User: The target is a MoaD/ThiS family protein from Eubacteriales.

Target sequence: MVSVKLFGALRLRSGLKEYQLEARNLTELFSQLAELSAHTGMEQVTVRELRSCIISINGKQCGPRHALRDGDAVVLLTPASGG

Starting nanobody, numbered sequentially: QVQLVESGGGLVQAGDSLTLSCAASGRTDSLFAMGWFRQHPGKEREFVASIILDIRPPYYADSVKGRFTISRDDVKNMVYLQMNSLKPEDTAVYYCAAVAAPTISRRPEYWDYWGQGTQVTVSS

Predicted starting complex, target first:
């Protein structure tokens, strides 16, 4: 299991907040989050948009396709735009 | 405290359809997801389907996609598993399960509450 928490504009637009789910890498994580966003009743987001976040794993910033291990804590931050 | 009670199991022939029901009672307002697992004779429980209760995305095991449909009745706190085009390999005890934490998992150990199980037998 990994945990993921979203912050910033993508959280507000999509309605995605925080989850525990199984993913072997960030690509699998983003695919699941994109699918979930279709069900929140808010704006659906894409894998491409999720890859554009500031991404941390266990407090360390990483690239958008990084591998994941059991117990990893993923944080996705989108900088708020002027609005 | 959540109690889950399955119903609708039975003996059917290959190609038939069957609907399983799961009634949830107790502190059900805190549940995140409900789902179905099955246990073949001599095997571990395996994931069949689940649904996140408030936003409704369904999840399916590959072996049942296109044949099984999970759904929820908001008014009655019921979750259903519609099983179509049943095969002998679908024979198992089917368990309803529920989880309170916002956890999306196919692994039984991450599910908090379990029903007693209902037998589904599909003869060829």
């Amino acid at each position: 299991m990994v945990s993921v928490k979203l912050f910033g504009a993508l959280r507000l637009r999509s309605g995605l907040k925080e989850y525990q789910l199984e993913a072997r890498n960030l690509t699998e994580l983003f695919s699941q989050l994109a699918e979930l966003s279709a069900h929140t009743g808010m704006e659906q987001v894409t894998v491409r948009e999720l890859r554009s976040c500031i991404i941390s794993i266990n407090g360390k910033q990483c690239g958008p396709r990084h591998a994941l291990r059991d117990g990893d804590a993923v944080v996705l931050l989108t900088p708020a735009s002027g609005g | 405290q959540v109690q889950l009670v399955e119903s609708g199991g039975g003996l059917v022939q290959a190609g038939d359809s069957l609907t399983l029901s799961c009634a949830a009672s107790g502190r059900t307002d805190s549940l995140f997801a409900m789902g179905w697992f099955r246990q073949h004779p001599g095997k571990e429980r395996e994931f069949v389907a689940s649904i996140i209760l408030d936003i409704r995305p369904p999840y399916y095991a590959d072996s049942v996609k296109g044949r099984f449909t999970i759904s929820r009745d908001d008014v009655k706190n019921m979750v259903y598993l519609q099983m179509n085009s049943l095969k002998p390999e679908d024979t198992a005890v089917y368990y309803c399960a529920a989880v309170a934490a916002p956890t999306i998992s196919r692994r039984p150990e991450y599910w908090d509450y379990w029903g007693q199980g209902t037998q589904v037998t599909v003869s060829s």

Expert: Every structure and binding effect discussed here comes from computation, not experiment.

User: Should the nanobody mutant with methionine in place of Tyr59 and phenylalanine in place of Pro102 go into affinity maturation?

Expert: No; it is predicted to undermine binding. Tyr59 in CDR2 only grazes the target's Leu36, while Pro102 in CDR3 forms a backbone hydrogen bond with the target's Gln20. Losing proline's rigidity may loosen that pairing, but the mutant has no reliable pose to check.

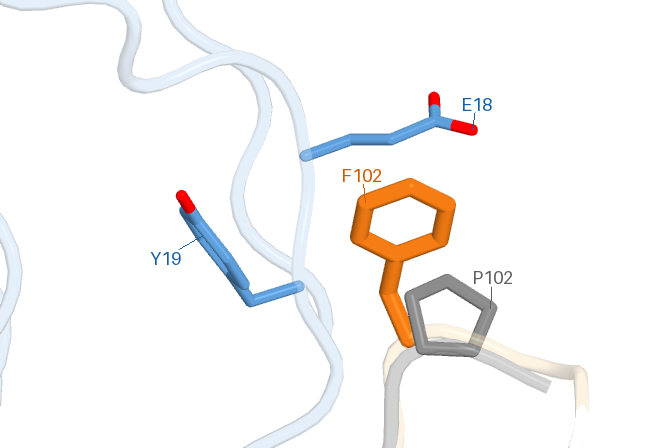
Phenylalanine in place of Pro102 near the target's Glu18 and Tyr19, with the old side chain gray, the new orange and target residues blue. Dashes in these pictures mark polar contacts in a single prediction; the text counts only contacts that most of the models share.

User: True or false: tyrosine in place of Pro102, with threonine in place of Ile104, would outperform the baseline.

Expert: False; it is predicted to underperform, and its placement is uncertain. Both original residues pair with the backbone of the target's Gln20, and Ile104 also nestles against its Leu21 and Leu36. Smaller, polar threonine probably suits those leucines less.

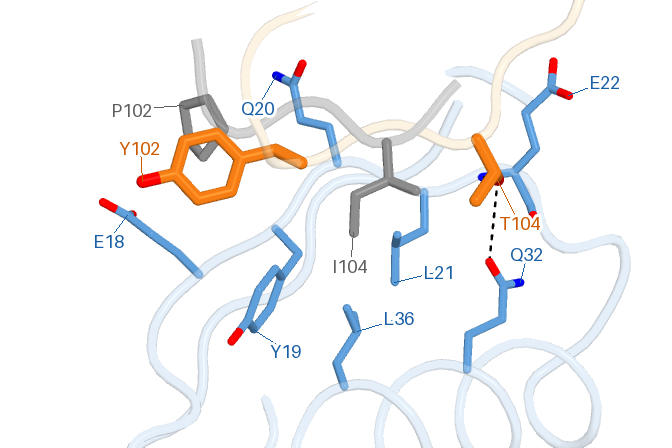
Threonine at 104 and tyrosine at 102, near target residues including Tyr19, Gln20, Leu21 and Leu36.

User: I only have budget for improvements. Does lysine in place of Ile104, with glycine in place of Ser105, qualify?

Expert: It doesn't; predicted binding goes down, with no dependable pose. Lysine could bring charge against the target's leucines, while glycine removes the side chain of Ser105, which touches its Met1.

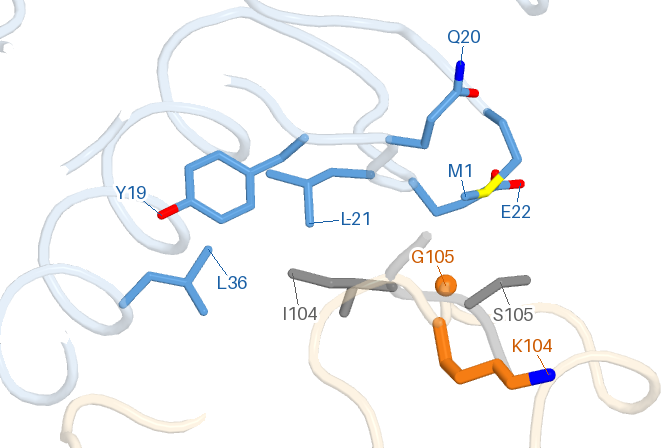
Lysine at 104 and glycine at 105, near the target's Met1, Leu21 and Leu36.

User: With leucine in place of Pro58 and aspartate in place of Ile104, would the binder hold on more firmly?

Expert: No, less firmly, the prediction says, and no clear pose emerges. Pro58 in CDR2 has no lasting target contact. Aspartate at 104 seems the likelier problem, since burying a charge against leucines is costly.

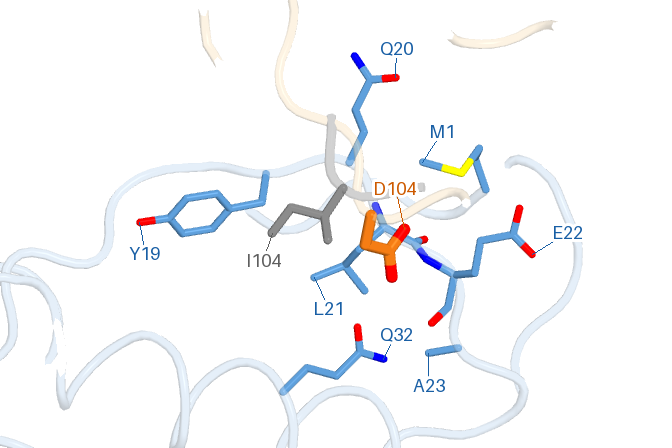
Aspartate at 104, overlaid on the baseline pose near the target's Gln20, Leu21 and Glu22.

User: What is the expected outcome of valine in place of Phe32 and lysine in place of Tyr110?

Expert: Probably diminished binding, with the docking unresolved. Phe32 in CDR1 rests on the target's Tyr19, and Tyr110 in CDR3 on its Met1. Both mutations remove a broad aromatic surface, so either could be responsible.

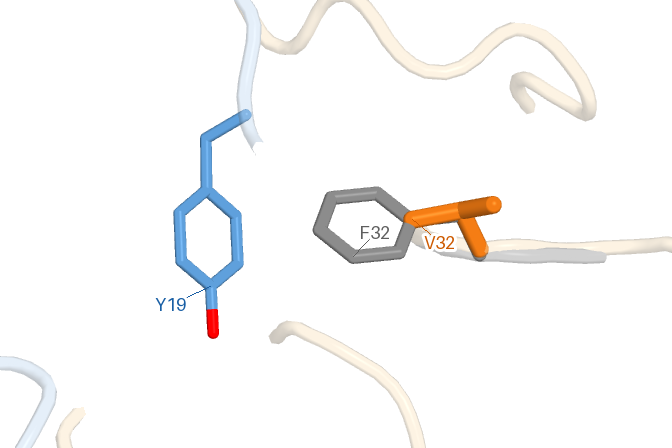
Valine at 32, overlaid on the baseline pose beside the target's Tyr19.

User: Does it bind better with histidine in place of Pro57 and asparagine in place of Ile104?

Expert: No, worse in the prediction, and without a trustworthy pose. Pro57 in CDR2 lies against the target's His39. Asparagine again makes position 104 polar, though its effect can't be separated from histidine's.

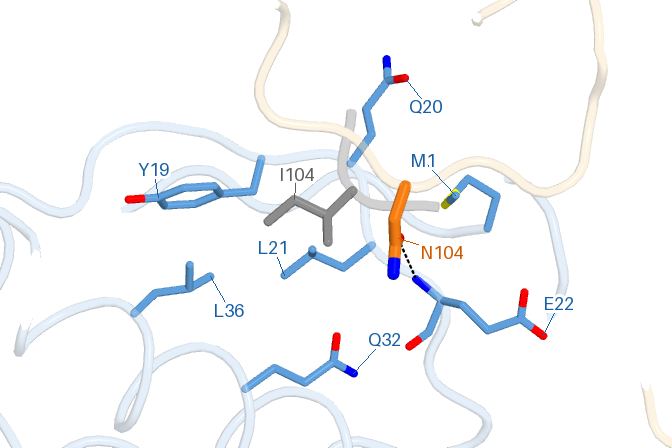
Asparagine at 104 near the target's Gln20, Leu21 and Leu36.

User: Should isoleucine in place of Tyr59 go forward?

Expert: No; it seems to weaken predicted binding and leaves the pose uncertain. Tyrosine's faint contact with the target's Leu36 hardly explains this. Its ring may support the binder's own loops.

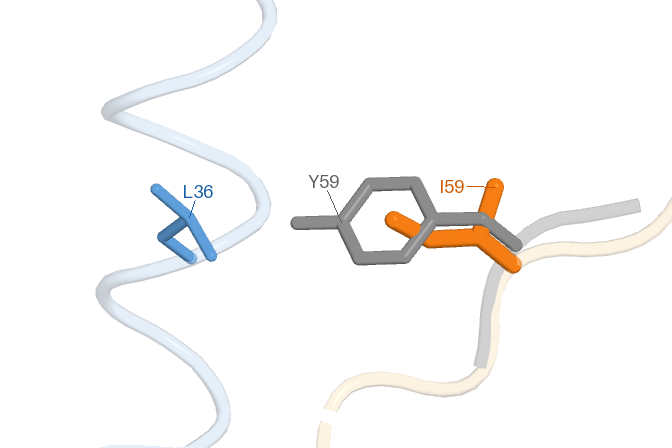
Isoleucine at 59 near the target's Leu36.

User: True or false: proline in place of Ile55, threonine in place of Pro102 and histidine in place of Arg107 would beat the baseline.

Expert: False; the mutant is expected to fall short, with no convincing placement. Ile55 in CDR2 leans on the target's His39, and Arg107 in CDR3 forms a salt bridge with its Glu22. Short, mostly neutral histidine is unlikely to keep that bridge, and moving prolines could reshape both loops.

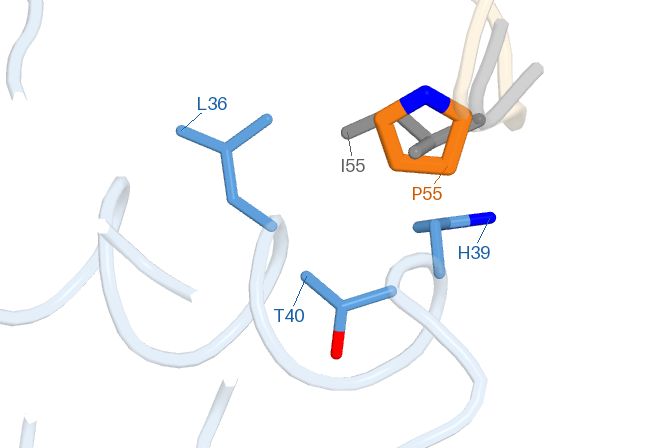
Proline at 55, overlaid on the baseline pose near the target's Leu36, His39 and Thr40.

User: Do glutamines in place of Ile55 and Pro58, with phenylalanine in place of Ile104, earn a share of my budget?

Expert: They don't; modelled binding drops and the pose is unsettled. Phenylalanine keeps 104 hydrophobic but may fit poorly against the target's leucines. Alternatively, polar glutamine at 55 may pack less well on its His39.

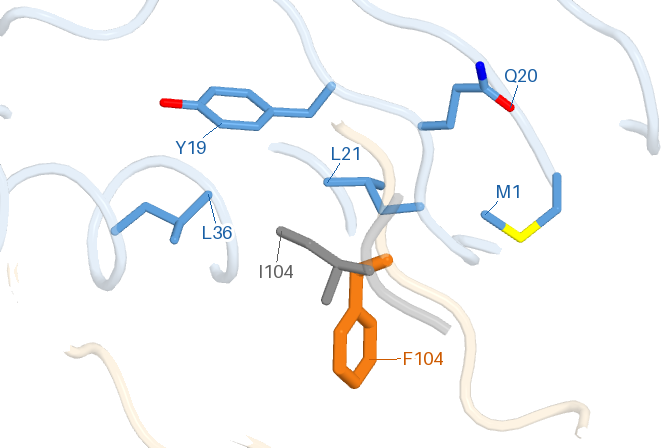
Phenylalanine at 104, overlaid on the baseline pose near the target's Leu21 and Leu36.

User: Would leucine in place of Phe32 give a firmer hold?

Expert: No, a looser one is predicted, with no reliable pose. This lone mutation keeps the position hydrophobic, suggesting that the flat ring itself matters against the target's Tyr19.

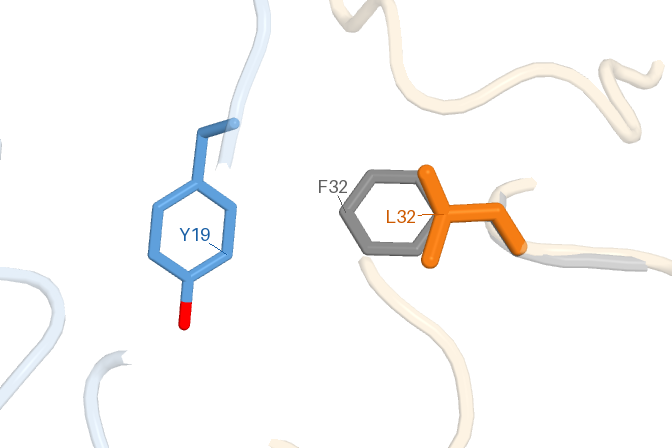
Leucine at 32, overlaid on the baseline pose beside the target's Tyr19.

User: What should I expect from alanine in place of Pro57?

Expert: Greatly improved predicted binding, making this the new baseline. Alanine touches the target's His39 just as proline does, and the binder's Ser105 loses contact with the target's Met1, so contacts don't explain the gain. Releasing proline's backbone constraint may let CDR2 settle better.

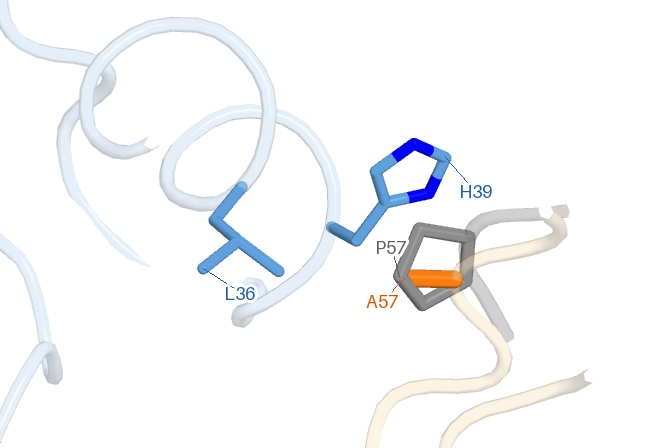
Alanine in place of Pro57 near the target's Leu36 and His39.

User: Does it bind better with isoleucine in place of Thr103 and lysine in place of Glu109?

Expert: Yes, better by prediction, and both CDR3 mutations join the baseline. Threonine lies against the target's Gln20, whereas isoleucine also reaches its Met1, a suitable hydrophobic partner. Neither residue at 109 makes steady target contact, but the charge reversal could still contribute.

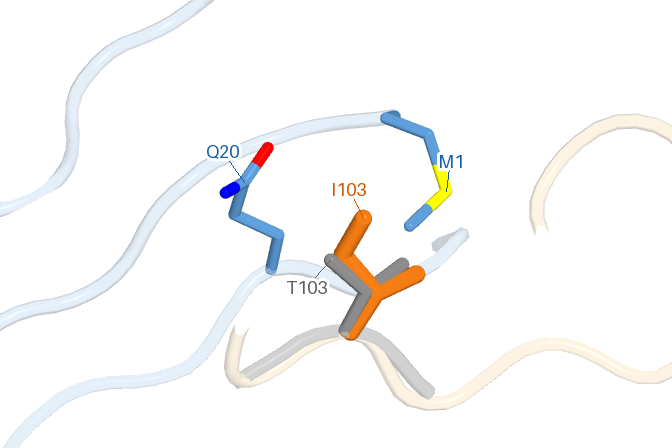
Isoleucine at 103 beside the target's Met1 and Gln20.

User: Should glycine in place of Arg56, with methionine in place of Ala57, go into affinity maturation?

Expert: Optional; predicted binding is about the same, so the baseline stays. Position 56 only brushes the target's His39 either way. Methionine reaches beyond His39 to Glu35 and Leu36 on the same helix, while the binder's Ile104 gains contact with Leu36 and its Ile55 loses it. Wider contact brings no net benefit here.

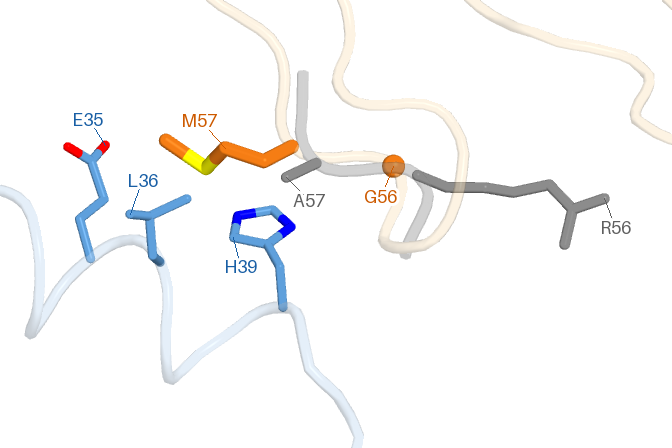
Methionine at 57 and glycine at 56, near the target's Glu35, Leu36 and His39.

User: True or false: proline in place of Ala57, with threonine in place of Ile103, would outperform the baseline.

Expert: False; it is predicted to do far worse. Proline still touches the target's His39, and threonine keeps both Met1 and Gln20, even adding a hydrogen bond to Gln20. The binder's Ile104 loses a contact with the target's Tyr19. These reversions leave only Lys109 changed from the start, suggesting it cannot sustain the gains alone.

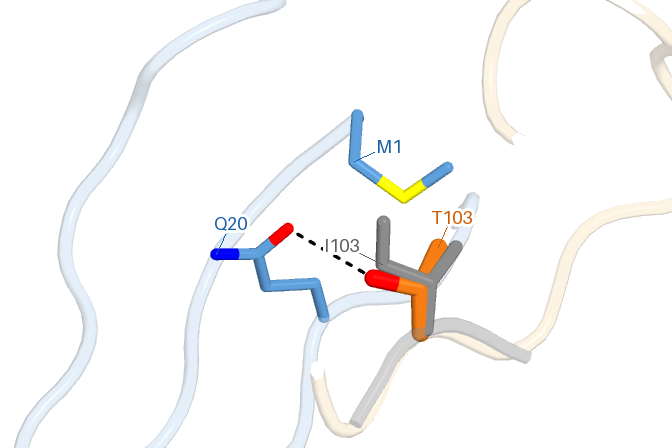
Threonine at 103 beside the target's Met1 and Gln20.

User: Does tyrosine in place of Ile55, with methionine in place of Ala57 and phenylalanine in place of Trp111, qualify for my budget?

Expert: It qualifies; predicted binding goes up, and all three enter the baseline. Tyrosine keeps isoleucine's contacts with the target's Leu36, His39 and Thr40, and adds packing and a hydrogen bond with its Tyr19. Methionine again spans Glu35, Leu36 and His39, while position 111 stays off the interface. The binder's Pro102 also gains the target's Tyr19, and Ile104 its Leu36. Tyrosine, bridging the helix and Tyr19, is a plausible contributor but is not tested alone.

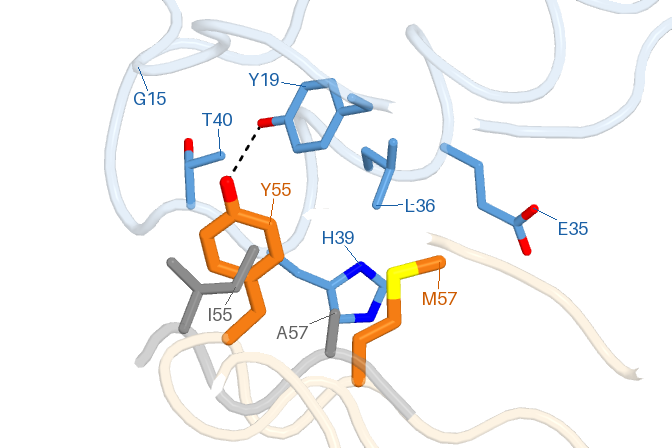
Tyrosine at 55 and methionine at 57, near the target's Tyr19, Glu35, Leu36, His39 and Thr40.

User: With glutamate in place of Tyr59 and glutamine in place of Pro102, would it hold more firmly?

Expert: No, far less firmly in the model, so the baseline stands. Where tyrosine skims the target's Leu36, glutamate sits near its Glu35 and probably repels it. Glutamine keeps the backbone bond to the target's Gln20 but loses proline's packing on Glu18 and Tyr19.

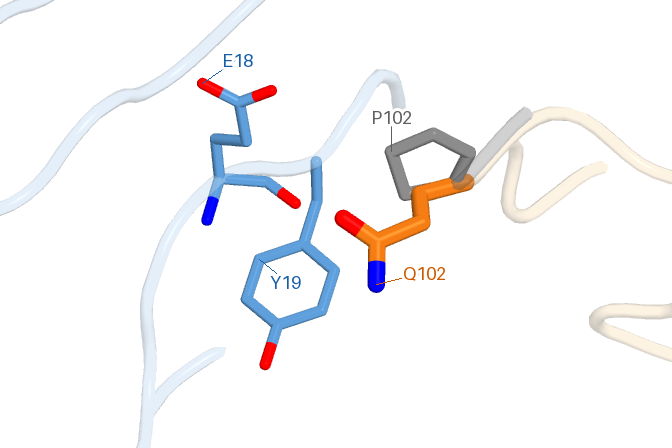
Glutamine at 102 near the target's Glu18 and Tyr19.

User: Which design comes out best?

Expert: The one carrying Tyr55, Met57, Ile103, Lys109 and Phe111. It has a confidently modelled interface and is predicted to bind far better than the start.

Its sequence: QVQLVESGGGLVQAGDSLTLSCAASGRTDSLFAMGWFRQHPGKEREFVASIILDYRMPYYADSVKGRFTISRDDVKNMVYLQMNSLKPEDTAVYYCAAVAAPIISRRPKYFDYWGQGTQVTVSS

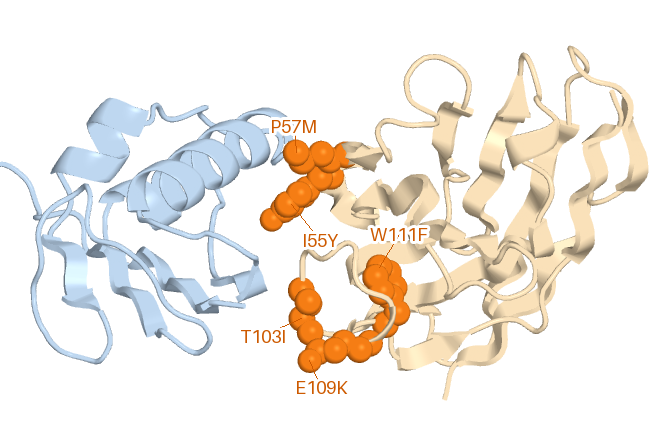
The final complex, with the target pale blue, the binder pale orange and side chains that differ from the start as orange spheres.

User: What does this target want from a binder?

Expert: The predictions favor a CDR3 that pairs with the target's strand at Gln20 through the backbones of Pro102 and Ile104. Hydrophobic side chains flank that pairing: Ile104 on the target's Leu21 and Leu36, and Ile103 and Tyr110 on its Met1. Positive Arg107 meets the target's Glu22. Aromatic Phe32 and Tyr55 engage its Tyr19, while Tyr55 and Met57 cover the helix around Leu36 and His39.

They disfavor proline at 57, where alanine or methionine serves, and replacing Phe32 or Tyr59. Also avoid replacing Pro102 or Ile104, or placing negative charge near the target's Glu35, though that evidence comes only from combined mutations.